# Reshaping a nanobody interface on a helix-turn-helix protein

The nanobody in this exercise covers a mixed surface of helices and loops on an HTH domain-containing protein from Haloferacaceae. The patch runs from an extended stretch near the N-terminus, across the following helix, to a short loop flanked by acidic and basic residues. All structures and binding outcomes here are computed predictions, and none has been measured.

Target sequence: MTRNRDEEGKFTELTTSESVLKILENSDDPVMTATEIADKLDVSRDTVGRKLAQLAEVDKVGRKEVGARSVVWWIK

Starting nanobody: QLQLVESGGGLVQAGGSLRLSCTASGSTRSMGWFRQGPGKEREFVAVINWKGDFTYYVDSVKGRFTISRDNAKNTLYLQMNSLKSEDTAVYYCAAGVSRYTEELYWGKGTRVTVSS

Backbone model:
């Protein structure tokens, strides 16, 4: 397991869902991919994907599949 | 293994200021600060990307704390102004080293005590 942990074993993350929202809010483009967000934040695409899924669960971002392998996200 | 060493903590009166430093032993990507107050879980404070053109802060410190970095010195800073007793905590530096892994490296922390 490659999860990040503090000295007490608790999982912590450098990137928050709010950081992802800030990137979307400041974007010149109407939508972004998880890869584009990750590039701006200097973190893994998987980390951004989990944050985007969390935000979608609370209806703060929209999601659309475009083509076979691309997903775009936007702030709601 | 990347080593992170924090410094600059101490005792300060409410309303005062402190500047924390964290020196990395090697290359880093995003870096940030977390803190752990007495009897509390470690919480996020601030993050900065490698270029320094993206920062984000927890609401409780916005307008009072400023994160910055000097990549030539491999050093991360946290300028803390208008300190409150609620800011009392051990402050930890954290760094990622790759965009392809979620592993974070941690310093041992520096203690900040804000007295009234």
């Amino acid at each position: 397991m490659t999860r990040n942990r503090d000295e007490e074993g608790k999982f912590t993350e450098l990137t928050t869902s709010e950081s992802v929202l800030k990137i979307l809010e400041n974007s010149d483009d109407p939508v972004m991919t998880a890869t584009e967000i990750a590039d701006k934040l200097d973190v893994s695409r998987d980390t951004v994907g989990r944050k985007l899924a969390q935000l979608a669960e609370v209806d703060k971002v929209g999601r659309k599949e475009v083509g076979a392998r691309s997903v775009v996200w936007w702030i709601k | 293994q990347l080593q992170l060493v924090e410094s600059g903590g101490g005792l300060v009166q409410a309303g005062g200021s402190l500047r924390l430093s964290c020196t990395a032993s090697g290359s880093t990507r995003s870096m940030g600060w977390f803190r752990q107050g007495p009897g509390k879980e470690r919480e996020f404070v601030a993050v900065i990307n490698w270029k320094g053109d993206f920062t984000y802060y927890v609401d409780s410190v916005k307008g009072r704390f400023t994160i910055s970095r000097d990549n030539a010195k491999n050093t991360l800073y946290l300028q803390m102004n208008s300190l409150k007793s609620e800011d009392t905590a051990v402050y930890y530096c954290a760094a990622g080293v790759s965009r392809y892994t979620e592993e974070l490296y941690w310093g041992k922390g520096t203690r900040v005590t804000v007295s009234s």

Numbering is sequential along each chain and follows no antibody scheme. Each variant makes one swap in the nanobody and is compared with the template, the best design so far. A swap carries forward only if it improves on that template.

## 1. A94V

A94, at the base of CDR3, only grazes target L14. With valine, predicted affinity is essentially unchanged. The larger side chain rests against L14 and binder E102 gains a hydrogen bond to target S44, but binder F34 loses its own L14 contact, so the changes may cancel.

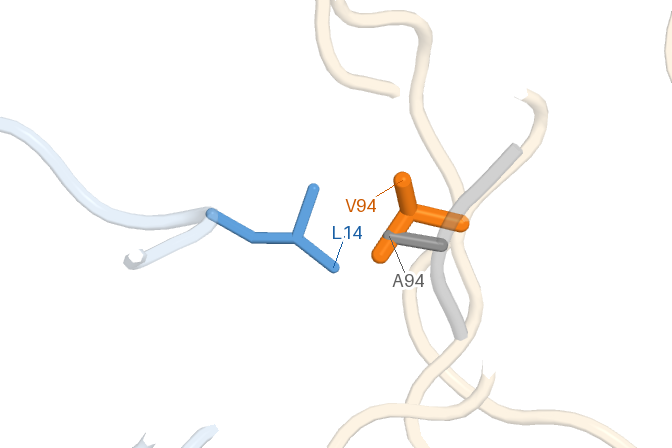
A94V beside target L14, with the old side chain in gray, the new one in orange and the target in blue. In every panel, a dashed line is a polar contact in that particular model; the description keeps to bonds found in a majority of the models.

## 2. R99Y

In CDR3, R99 forms a salt bridge with target D39, lies against D42 and pairs backbone to backbone with S44. Tyrosine is expected to reduce affinity. Its placement is too uncertain to interpret, though losing a positive charge beside two aspartates is a plausible cost.

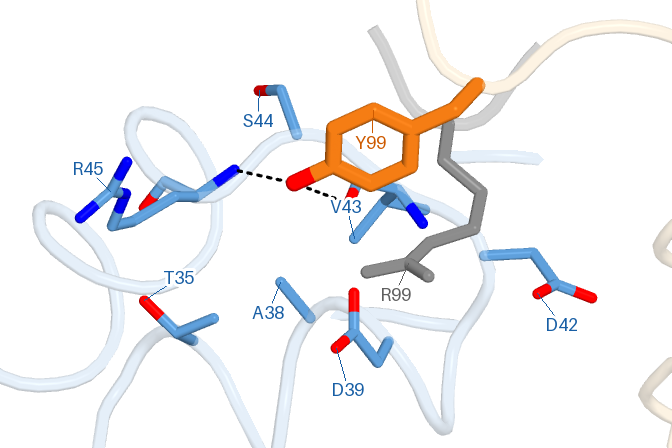
R99Y near target D39, D42 and S44.

## 3. L104N

L104, late in CDR3, contacts target E13 and L14, and its backbone hydrogen-bonds to N4. The modelled interaction gets stronger with asparagine, and L104N enters the template.

The new amide bonds to the backbone of target T12 while staying against L14. Elsewhere, binder R99 gains contacts, while binder W50 loses a hydrogen bond and D53 a salt bridge. A polar side chain probably suits this spot because the target loop offers exposed backbone.

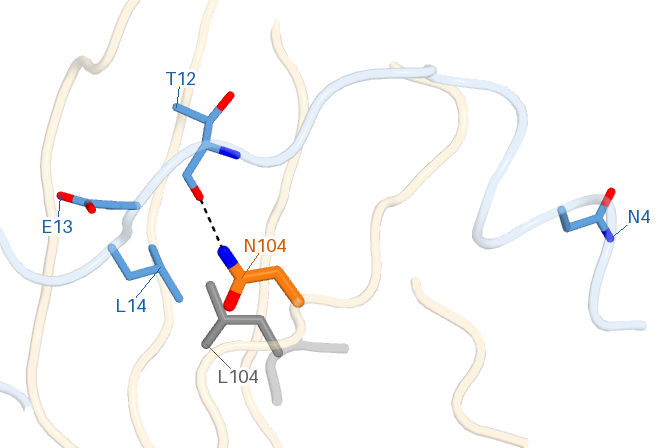
L104N with target N4, T12, E13 and L14.

## 4. E102D

E102 in CDR3 makes a salt bridge with target R50 and a hydrogen bond to T47, although it lies near the like-charged E13. Shortening it to aspartate weakens the modelled interaction. D102 keeps both partners and adds target S44, but binder R99 loses contacts with target D42 and V43. The shorter reach may pull CDR3 out of position, outweighing bonds regained by binder W50 and D53.

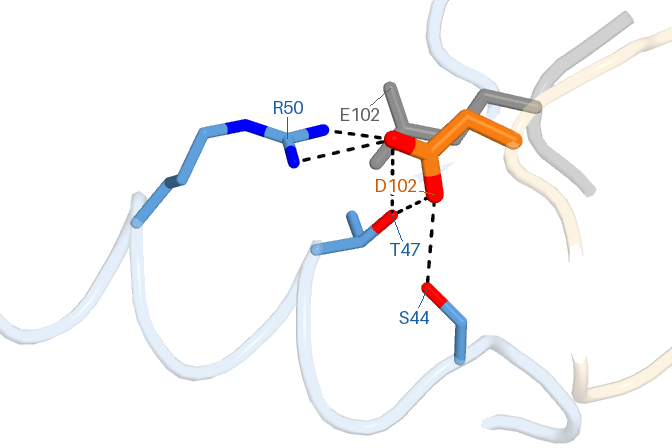
E102D with target S44, T47 and R50.

## 5. G96K

G96, early in CDR3, makes only glancing contact with target L14. Lysine is expected to enhance affinity, so G96K joins L104N in the template.

The lysine merely brushes target L14, T15 and V43 and forms no salt bridge, so its own contacts explain little. Binder F34 and E41 now meet target F11, and binder A94 meets L14, which suggests an indirect improvement in fit.

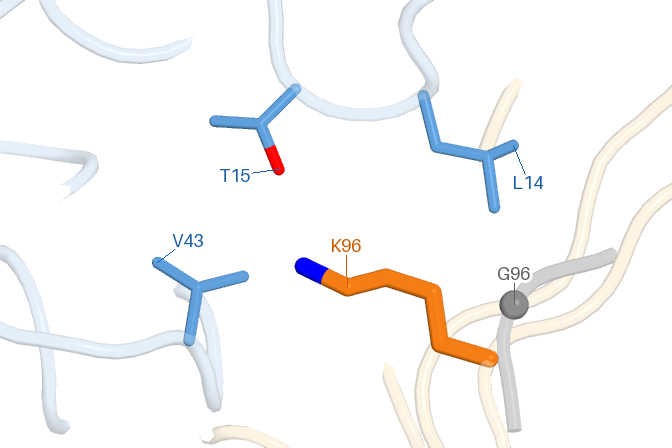
G96K near target L14, T15 and V43.

## 6. W50R

W50 in CDR2 skims target D42. Swapping in arginine leaves predicted binding about level. The new side chain lies against D42 without forming a salt bridge, which may be why the opposite charge brings no benefit.

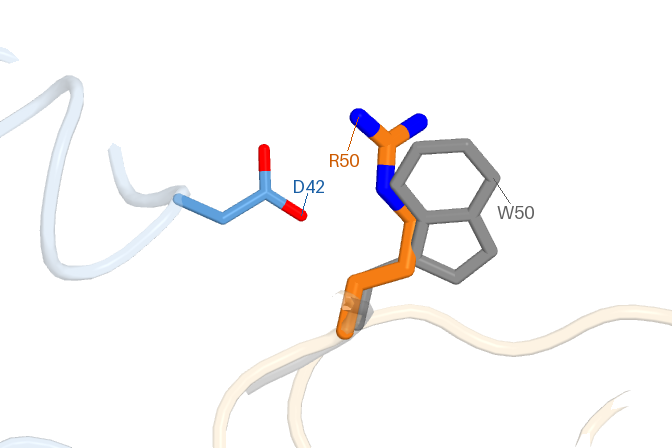
W50R beside target D42.

## 7. V47Q

V47, just before CDR2, sits against target L14. Glutamine here is expected to reduce affinity. It hydrogen-bonds to target S19 but gives up L14, and binder F34 loses target F11. The polar bond apparently cannot repay the lost hydrophobic packing.

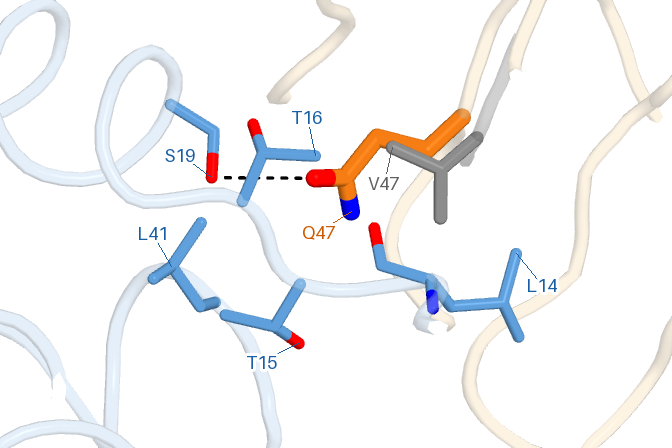
V47Q among target L14, T15, T16, S19 and L41.

## 8. S30N

S30 in CDR1 lies at the edge of contact with target L14, L41, D42 and V43. The modelled interaction holds steady with asparagine. Its amide reaches the backbone of L41, but that hydrogen bond may only replace one made with water.

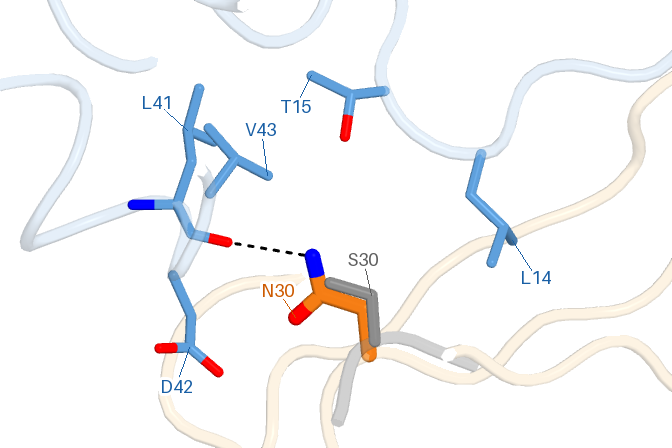
S30N near target L14, L41, D42 and V43.

## 9. F54I

F54 in CDR2 nestles among the target's helical residues S19, K22, I23 and L41. Isoleucine is expected to reduce affinity sharply. Only the I23 contact survives, suggesting that a smaller, branched side chain cannot span the surface the ring covers.

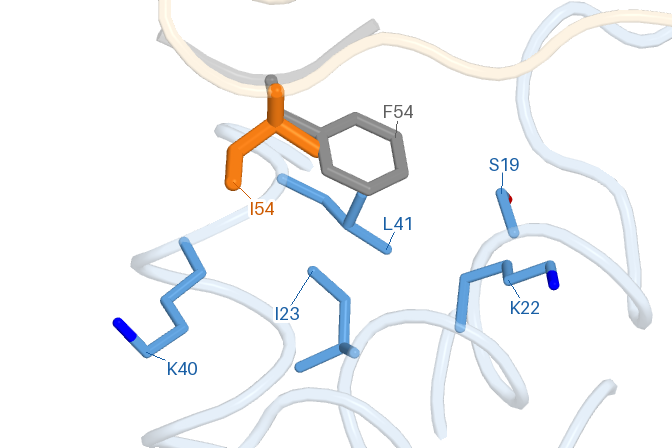
F54I against target S19, K22, I23 and L41.

## 10. E102S

The template's E102 bonds to target T47 and R50, with target E13 close by. With serine, the modelled interaction gets weaker. S102 holds no consistent contact, so any relief from repulsion by E13 seems too small to offset the lost hydrogen bond and salt bridge.

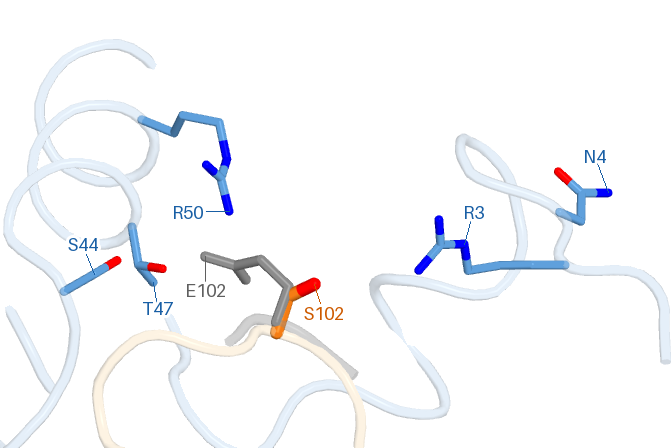
E102S near target S44, T47 and R50.

## 11. N49V

N49 in CDR2 donates a hydrogen bond to the backbone of target K40. Valine makes no appreciable difference to predicted affinity. It settles against target L41 and D42 instead, perhaps trading the bond for packing of similar value.

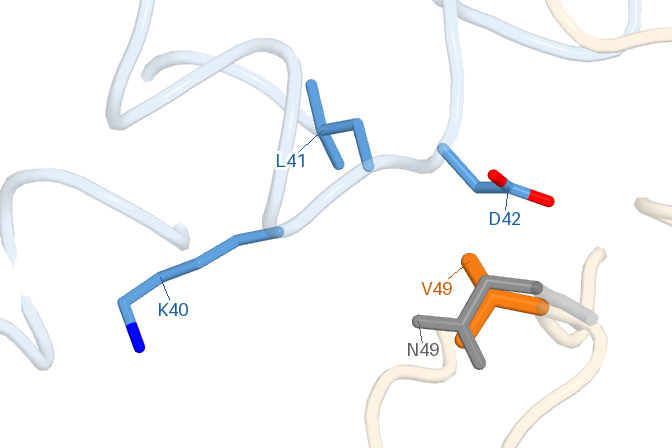
N49V with target K40, L41 and D42.

## 12. F54M

This variant puts flexible methionine where the F54 ring meets target S19, K22, I23 and L41. The modelled interaction becomes much weaker. Like isoleucine, methionine retains only I23. Hydrophobicity alone appears insufficient, and the ring's broad, flat shape probably matters.

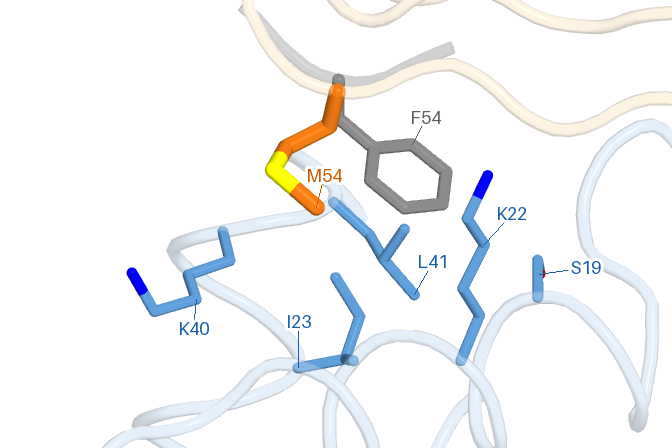
F54M against target S19, K22, I23 and L41.

## 13. Y105F

Y105, at the end of CDR3, has no lasting contact with the target. Removing its hydroxyl is expected to leave affinity much as it is. Phenylalanine finds no partner either, consistent with a position outside the working interface.

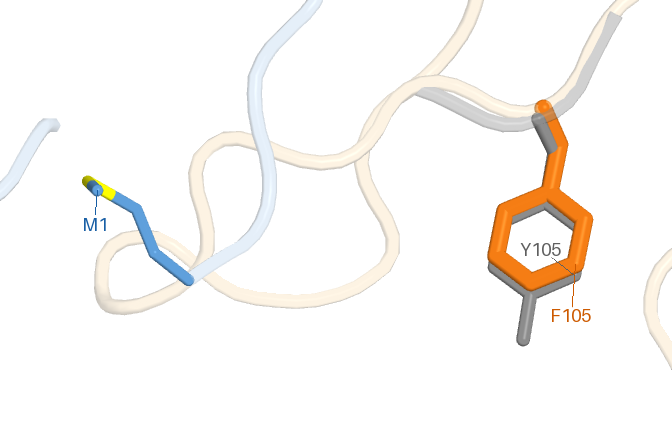
Y105F with target M1.

## 14. Y100F

Y100 in CDR3 leans on target S44. The phenylalanine variant is predicted to bind about as well as the template. Its S44 contact fades, binder F34 and E41 lose target F11, and binder W106 picks up target M1. The hydroxyl seems to contribute little overall.

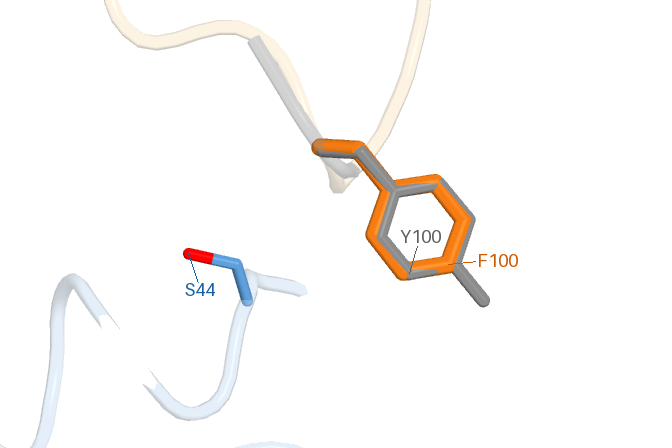
Y100F beside target S44.

## 15. N104V

N104 hydrogen-bonds to the backbone of target T12 and touches L14. Replacing it with valine is expected to reduce affinity. Valine keeps the L14 contact, though binder A94 loses its own. The likely cost is the bond to T12, which a nonpolar side chain cannot make.

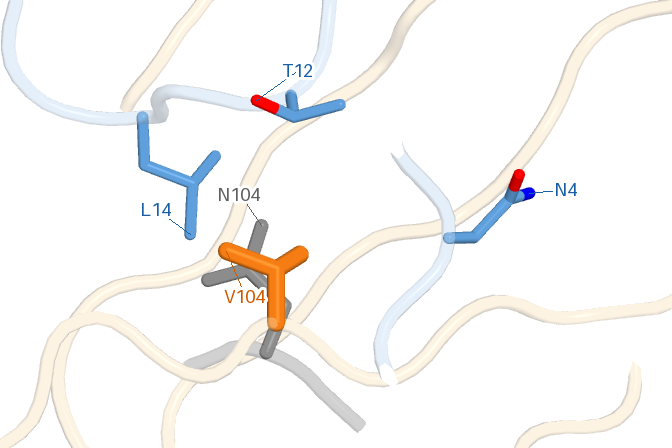
N104V with target N4, T12 and L14.

## 16. N104Q

Glutamine adds one methylene to N104, the amide that engages target T12 and L14. The modelled interaction strengthens, and Q104 replaces N104 in the template, alongside K96.

Q104 hydrogen-bonds to the backbone of both T12 and L14 and lies against target E13 and L14. It appears to combine the packing of the original leucine with the backbone recognition of asparagine.

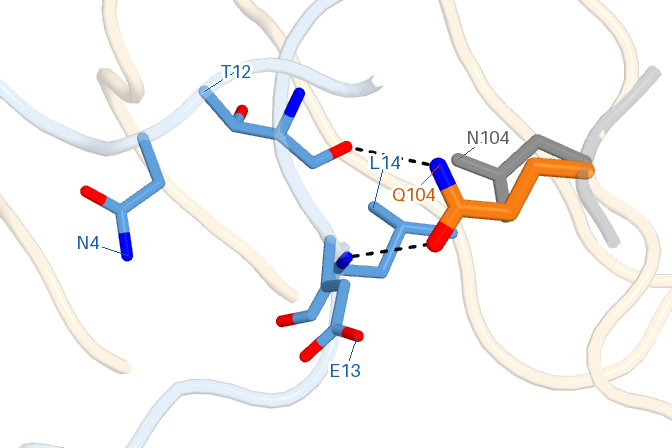
N104Q with target N4, T12, E13 and L14.

## 17. R99D

This swap reverses the charge of R99, which pairs with target D39 and runs along D42, V43 and S44. Predicted affinity falls. Aspartate keeps the packing and the backbone pairing with S44, but loses the salt bridge and a hydrogen bond to the V43 backbone. It also puts a negative charge near D42. Those costs probably outweigh new D42 contacts from binder R29 and W50.

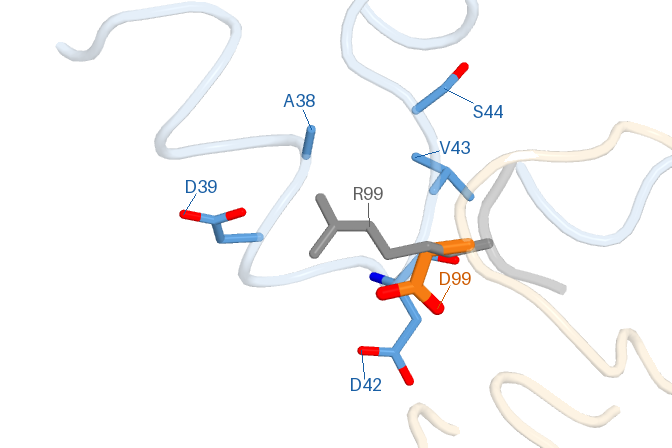
R99D near target D39, D42, V43 and S44.

## 18. A95R

A95, near the base of CDR3, has only marginal contact with target L14. Arginine is expected to reduce affinity greatly. It cannot be placed reliably, so contacts offer no explanation. One possibility is that a long, charged side chain disrupts the foot of the loop.

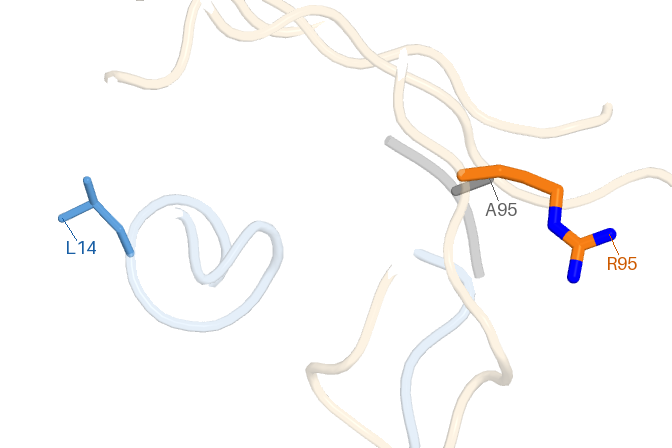
A95R near target L14.

## The resulting design

The best design is variant 16, which is G96K+L104Q relative to the start. Its modelled interaction is far stronger than that of the starting nanobody, and its interface is predicted with confidence.

Final nanobody: QLQLVESGGGLVQAGGSLRLSCTASGSTRSMGWFRQGPGKEREFVAVINWKGDFTYYVDSVKGRFTISRDNAKNTLYLQMNSLKSEDTAVYYCAAKVSRYTEEQYWGKGTRVTVSS

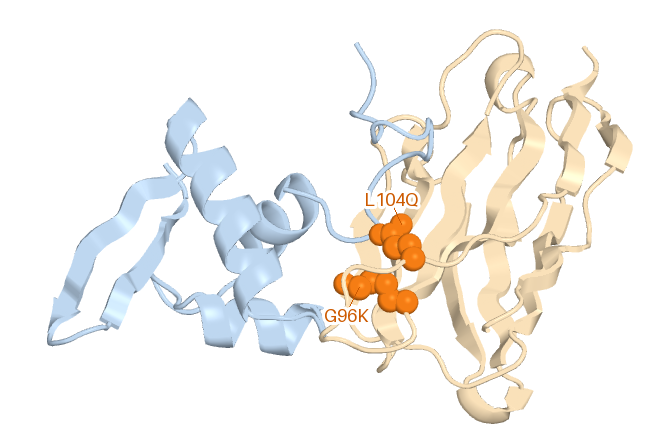
The final complex, with the target in pale blue, the nanobody in pale orange and the G96K+L104Q side chains as orange spheres.

## What this target wants from a binder

The predictions favor a binder that surrounds target L14 while hydrogen-bonding to the nearby backbone. Binder F34, V47 and A94 supply nonpolar packing, and position 104 does best with an amide, glutamine ahead of asparagine. Lysine is preferred to glycine at 96 and rests against L14 in the final model, although nothing shows that its charge is responsible.

Elsewhere, the models favor an aromatic ring at binder 54 against the target's helices, arginine at 99 beside target D39 and D42, and the full length of glutamate at 102 for target T47 and R50. The swaps tried at binder positions 30, 49, 50, 94, 100 and 105 make little predicted difference.

The predictions argue against aliphatic replacements for binder F54, removing the positive charge at 99, shortening E102, or placing glutamine at 47, valine at 104 or arginine at 95. In these models, a new hydrogen bond has to be weighed against the contacts it displaces.